The target is a helicase associated domain-containing protein from Streptomyces.

Target sequence: MLGNKPLEEPSAAPAAGRAARGRPSKAQQAFQRGLTALAQWVEREGARPVPCGHAEEIAVDGETDPVVVKLGVWISNIRARRDKLTQEQLEALRELGVERA

Starting binder sequence: SRKEFKEKLIKMLEEQLSKANSPAEFDRLNKEMDREIEKYVKRELGTVDQDAVFELMEEIMQDPEIEALWVRIGNQ

Predicted structure:
């Protein structure tokens, strides 16, 4: 059984870097950081909507300082672009409770 | 140029965000920004590279002036 550790999702980041020898684009890395930040938010705040100005700090493997994710902005951008996301990205968002509407 | 495009789009967004008072206006502005970025990316790269569009969108939305307006509307 996999642990519910916050860190497992980067190594389980499946199609983004796994098959392609693990060099994801800047956009793919940013998406994964957004997902990590959203997961932290949901774990802490539950079903509360993310405030538009909310920034979430996350620990990123390979970074000495926490990375600040502007989660409110990120959510707005993802919502506007949901038709452009891959099925894997949409599924990850759905898992965290982010719907198409 | 990328810098000129970003400044133009940020200026347009600043003006529109200062007037925006509803989530629907926010959504419309986000879609307009996305469309403008797609046009730019297609012009520069010959195709709409979605990773490039997303990267530029994030750069614009993290601009300090845009961030301040975004936060202000979210606190309304």
């Amino acid at each position: 059984m996999l642990g519910n550790k916050p860190l497992e999702e980067p190594s389980a980041a499946p199609a983004a870097g796994r098959a392609a020898r693990g060099r994801p684009s800047k956009a793919q890395q940013a998406f994964q950081r957004g997902l990590t930040a959203l997961a932290q938010w949901v774990e802490r705040e539950g079903a509360r909507p993310v405030p538009c100005g909310h920034a979430e700090e996350i620990a990123v493997d390979g970074e000495t300082d926490p990375v600040v994710v502007k989660l409110g902005v990120w959510i707005s951008n993802i919502r506007a672009r949901r038709d452009k996301l891959t099925q894997e990205q949409l599924e990850a968002l759905r898992e965290l409770g982010v719907e198409r509407a | 140029s990328r810098k000129e495009f970003k400044e133009k789009l940020i200026k347009m967004l600043e003006e529109q965000l200062s007037k925006a008072n509803s989530p629907a206006e926010f959504d419309r502005l986000n879609k307009e920004m996305d469309r403008e970025i797609e046009k730019y990316v297609k012009r520069e790269l010959g195709t709409v590279d979605q990773d490039a569009v997303f990267e530029l969108m994030e750069e614009i939305m993290q601009d300090p002036e845009i961030e301040a307006l975004w936060v202000r509307i979210g606190n309304q």

Every structure and effect described here comes from computation, not measurement.

The first trial, E38D+F54W, is predicted to reduce the binder's affinity for the target. It shortens an acidic side chain on helix 2 and enlarges an aromatic one on helix 3. Neither design settles into a reliable pose, so contacts cannot explain the drop. The starting binder remains the reference, the best design so far.

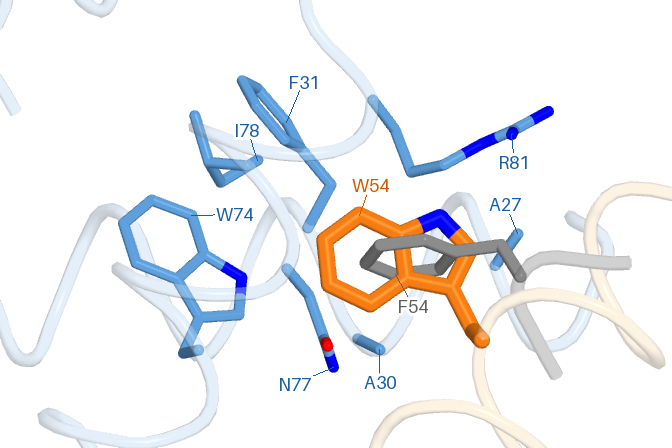
F54W near target residues including F31 and W74, with the old side chain in gray, the new one in orange and the target's residues in blue. Only one of the repeated predictions is pictured each time, with dashes for its possible hydrogen bonds; a bond that most other predictions lack is treated as absent in the text.

Once M57H is adopted, the binder is expected to hold the target more tightly. The complex now has a credible pose, with the histidine on helix 3 just grazing the target's N77 and R81. A compact polar ring may suit these neighbors better than methionine, though such light contact explains little. This variant becomes the reference.

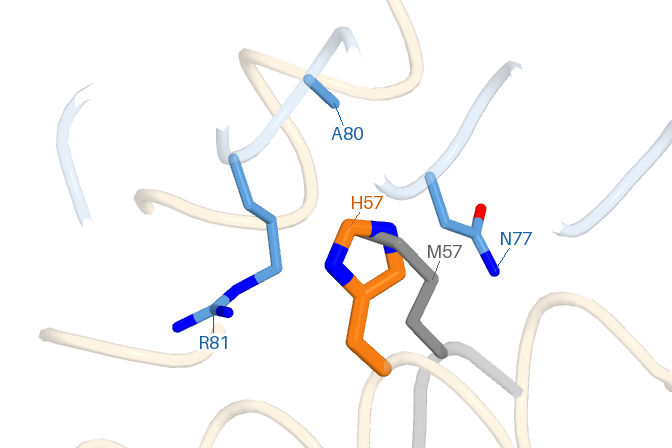
M57H with the target's N77, A80 and R81.

With E55V+W70R, predicted binding holds steady. On helix 3, valine packs against the target's K26 and A27, which glutamate only brushed. On helix 4, arginine keeps tryptophan's contact with target V73 and its hydrogen bond to the backbone of target C52, but loses the one to target G72. Elsewhere, the binder's Q50 and H57 gain hydrogen bonds while its D27 and N30 lose theirs. Gains and losses may cancel, and neither change is kept.

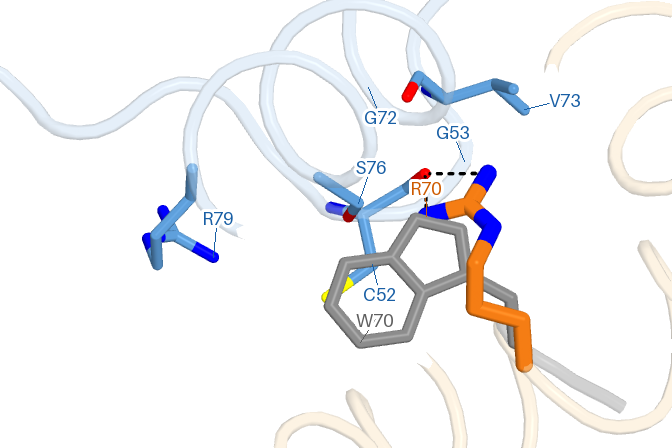
W70R with target residues including C52, G72 and V73.

In the modelled complex, W70Y is an affinity-neutral change. Like tryptophan, tyrosine rests against the target's C52, G72 and V73 and hydrogen bonds to the G72 backbone, although the bond to the C52 backbone disappears. In this setting the smaller ring seems an adequate substitute. The reference keeps W70.

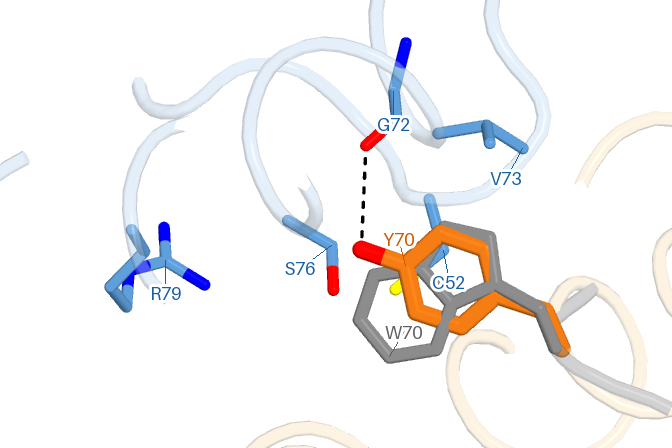
W70Y with target residues including C52, G72 and V73.

With Q50S+E55K in place, the binder is predicted to bind far more loosely. Its Q50, on helix 3, had hydrogen bonded to the target's R81 and leaned on K84, and the variant has no dependable pose. Serine may be too short to reach, while lysine brings a positive charge near the target's K26. Either could be responsible, and both are dropped.

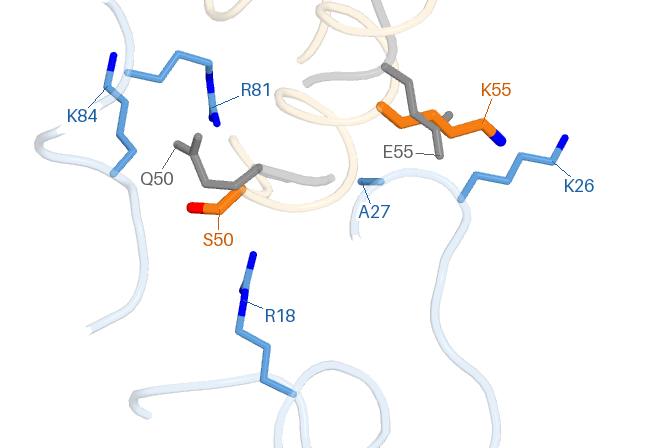
Q50S+E55K laid onto the reference's pose, with target residues including K26, R81 and K84.

With E67K, computed binding weakens sharply. The glutamate on the binder's helix 4 had packed against the target's K70 and formed a salt bridge with it. Reversing the charge probably turns attraction into repulsion, and the pose becomes uncertain. E67 stays.

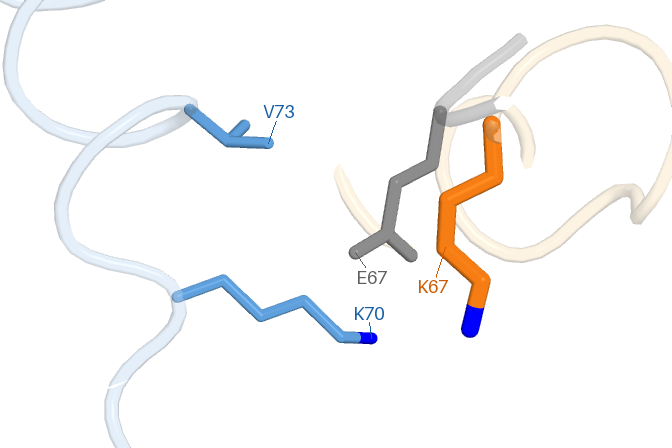
E67K with the target's K70 and V73.

N30W is predicted to lower affinity. In the reference, this helix 2 asparagine hydrogen bonds to the target's S76 and N77 and sits against A80. Tryptophan is much bulkier and cannot reproduce the amide's pairing of donor and acceptor, which may be why no clear pose emerges. The binder keeps N30.

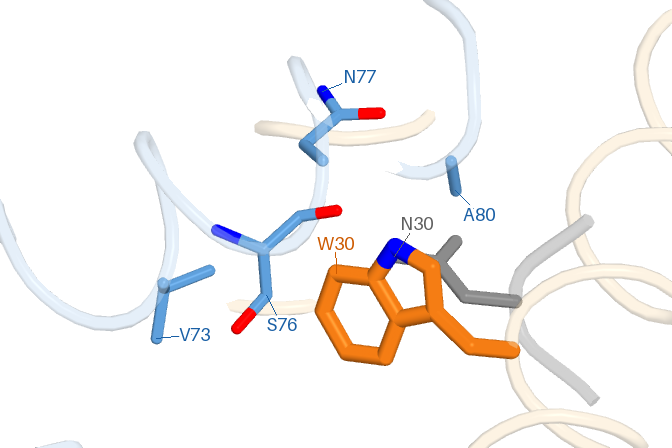
N30W with the target's V73, S76, N77 and A80.

Once H57D is introduced, the binder is expected to bind much more weakly. Histidine's light touch on the target's N77 and R81 gives way to an unresolved pose. An acid near arginine might look attractive, but both aspartate and the original methionine fare worse than histidine, suggesting that the ring's shape and polarity matter together. H57 stays.

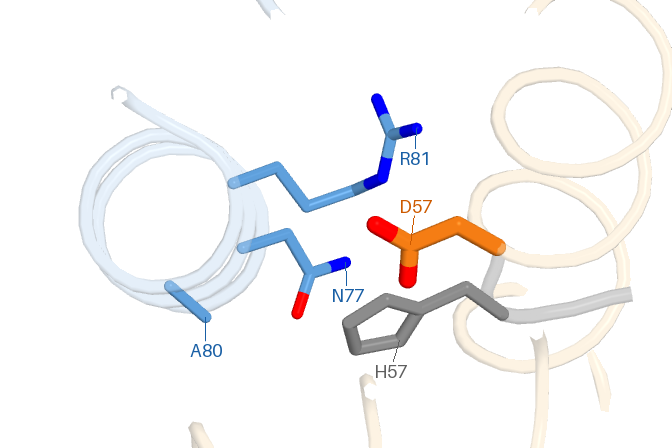
H57D laid onto the reference's pose, with the target's N77, A80 and R81.

With V53Y+E58G, modelled binding weakens. On the binder's helix 3, V53 had only skimmed the target's R81, while E58 hydrogen bonded to target N77. Glycine removes that side chain and tends to destabilize helices, and tyrosine may crowd its neighbors. The variant has no trustworthy pose and the two effects cannot be separated. Neither change carries forward.

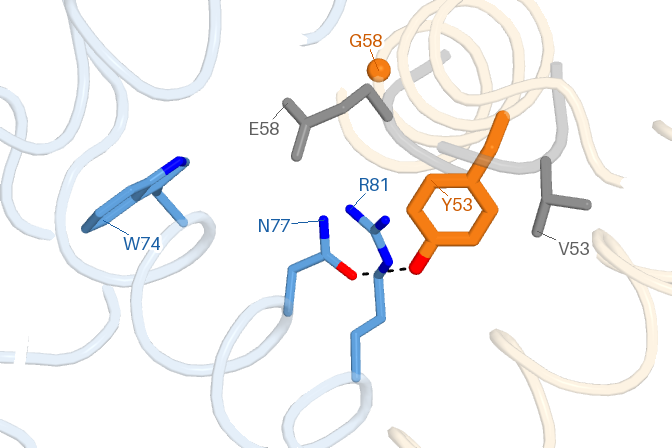
V53Y+E58G with the target's W74, N77 and R81.

V71F leaves predicted affinity about the same. The valine on helix 4 packs against G53 in a target loop, whereas phenylalanine makes only glancing contact there. The extra hydrophobic surface apparently finds little to cover, and the reference retains valine.

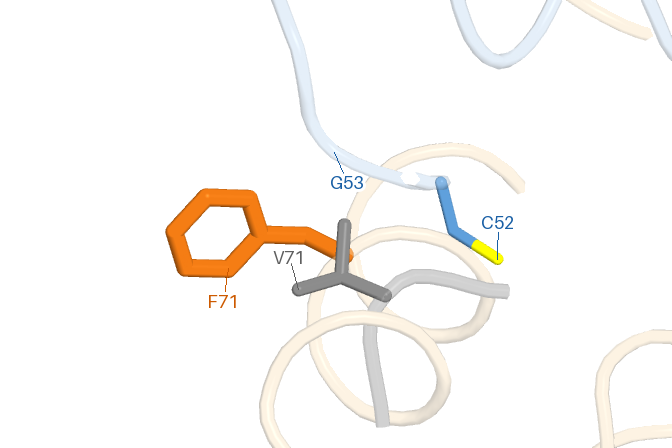
V71F with the target's C52 and G53.

Once the binder carries G74M, it is predicted to bind more loosely. Its helix 4 glycine lies at the edge of contact with the target's C52, and with methionine there the pose is no longer reliable. There may be little room for a long side chain. The change is discarded.

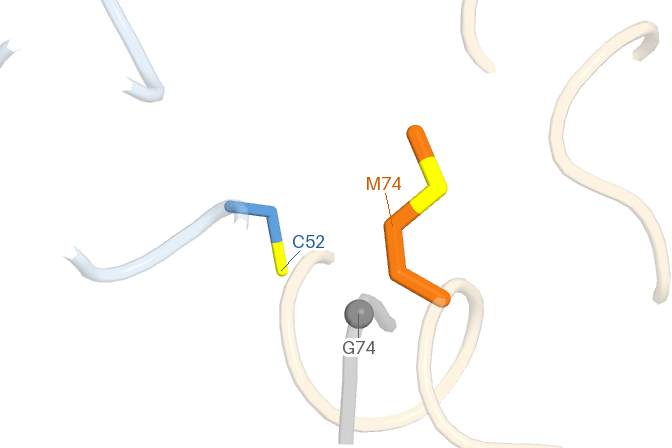
G74M with the target's C52.

With G74Y, predicted binding weakens too. Tyrosine does pack against the target's C52, the binder's H57 gains a hydrogen bond to target N77, and its Q62 meets target K70. However, the binder's F26 and D27 lose their contacts with target S76, and D27 loses a salt bridge to target R79. Bulk here may shift the binder at the expense of other contacts, which would also fit the methionine result. Glycine stays.

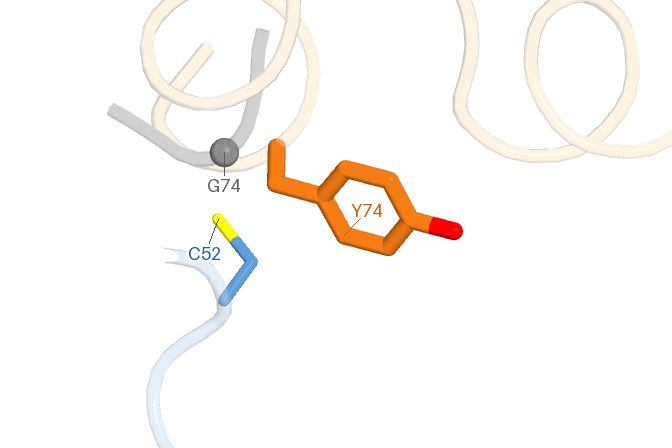
G74Y with the target's C52.

V71S is computed to be affinity-neutral. The small, polar serine only brushes the target's G53, where valine packed against it. Since both larger and smaller replacements loosen this contact without a clear cost, it probably contributes little. The reference is unchanged.

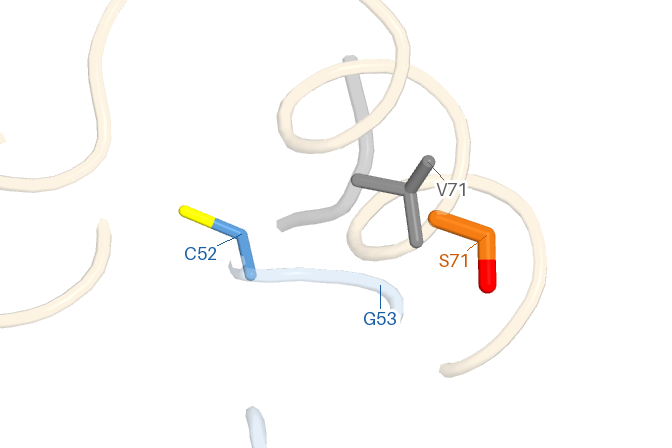
V71S with the target's C52 and G53.

Once E55L is adopted, the binder is predicted to bind more tightly. Leucine packs against the target's K26 and A27, which glutamate hardly reached, and the binder's neighboring F54 gains contact with target F31. Despite lysine's charge, this spot seems to favor a nonpolar partner for the alanine and lysine's hydrocarbon stem. Valine made similar contacts without a net gain, but it was paired with W70R. E55L joins M57H in the reference.

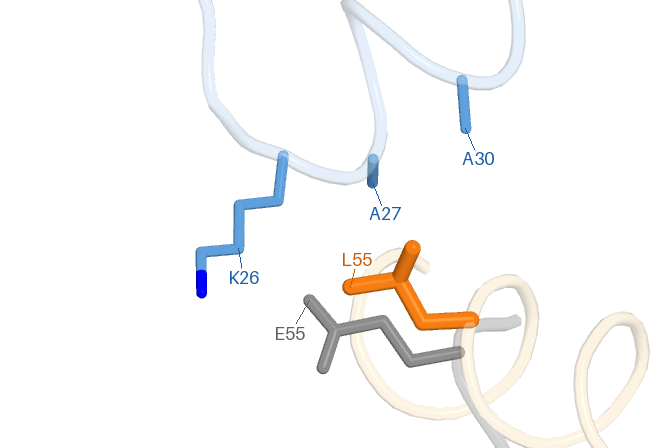
E55L with the target's K26, A27 and A30.

With F26R+M61T, modelled binding improves. On helix 2, arginine grazes the target's C52 and S76, where phenylalanine grazed only S76. On helix 3, threonine gives up methionine's contact with target V73 but stays against target N77 and adds a hydrogen bond to it. The binder's W70 also shifts, gaining a hydrogen bond to target S76 as binder N30 loses its own, and giving up its packing on target C52 and its bond to target G72. The new polar contacts may help, but neither change can be credited alone. Both enter the reference.

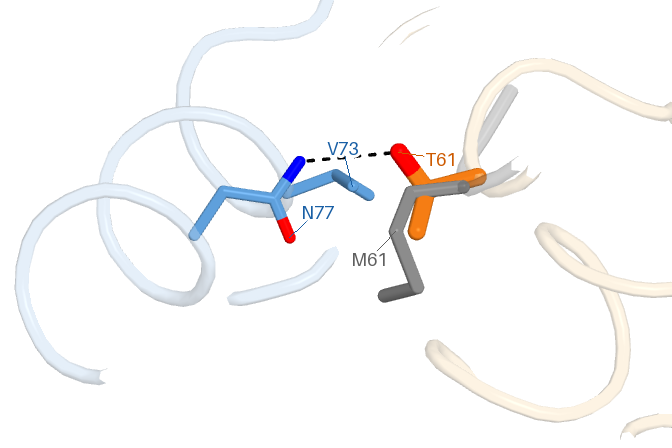
M61T with the target's V73 and N77.

On this reference, W70Y is predicted to reduce affinity greatly. Tryptophan now packs against the target's V73 and S76 and hydrogen bonds to S76, and with tyrosine no convincing pose remains. The same change was neutral earlier, when the ring lay against target C52 and G72. Tyrosine could apparently stand in for that arrangement but not for this one, so W70 stays.

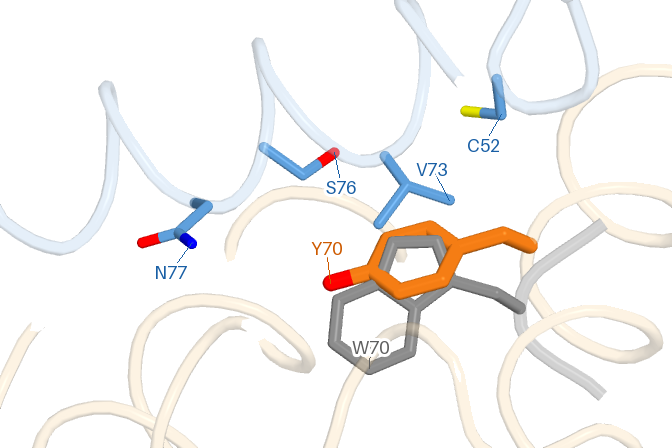
W70Y with the target's C52, V73, S76 and N77.

The best design overall carries F26R+E55L+M57H+M61T. It has a confidently modelled interface and is predicted to bind far better than the starting binder.

Final binder sequence: SRKEFKEKLIKMLEEQLSKANSPAERDRLNKEMDREIEKYVKRELGTVDQDAVFLLHEEITQDPEIEALWVRIGNQ

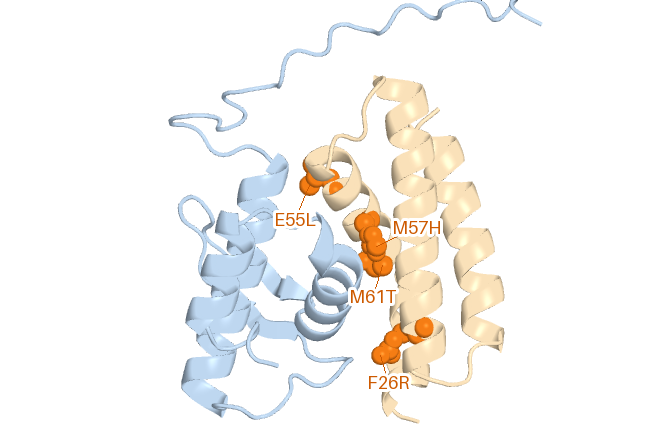
The final complex, with the target in pale blue, the binder in pale orange and the side chains that differ from the start as orange spheres.

Against this target, the predictions favor nonpolar packing beside a set of well-matched polar contacts. The target's K26, A27, A30 and F31 take hydrophobic side chains, supplied by the binder's F54 and L55. Around target N77, compact polar residues do well: the binder's N30 and T61 hydrogen bond to it, while H57 packs against it and target R81. The binder's W70 covers target V73 and bonds to S76, and its E58 now bonds to target W74.

The target's basic residues pair with acids and an amide. Binder E67 forms a salt bridge with target K70, binder D34 with target R81 and K84, and binder E38 with K84, while binder Q50 hydrogen bonds to R81. Of these, only E67 was tested alone.

The predictions argue against a positive charge at binder position 67, bulky side chains at 30 or 74, and aspartate at 57. Position 71 tolerates both larger and smaller residues. At position 70 they favor keeping tryptophan, since a substitution that looks harmless in one design can be costly once the surrounding contacts have moved.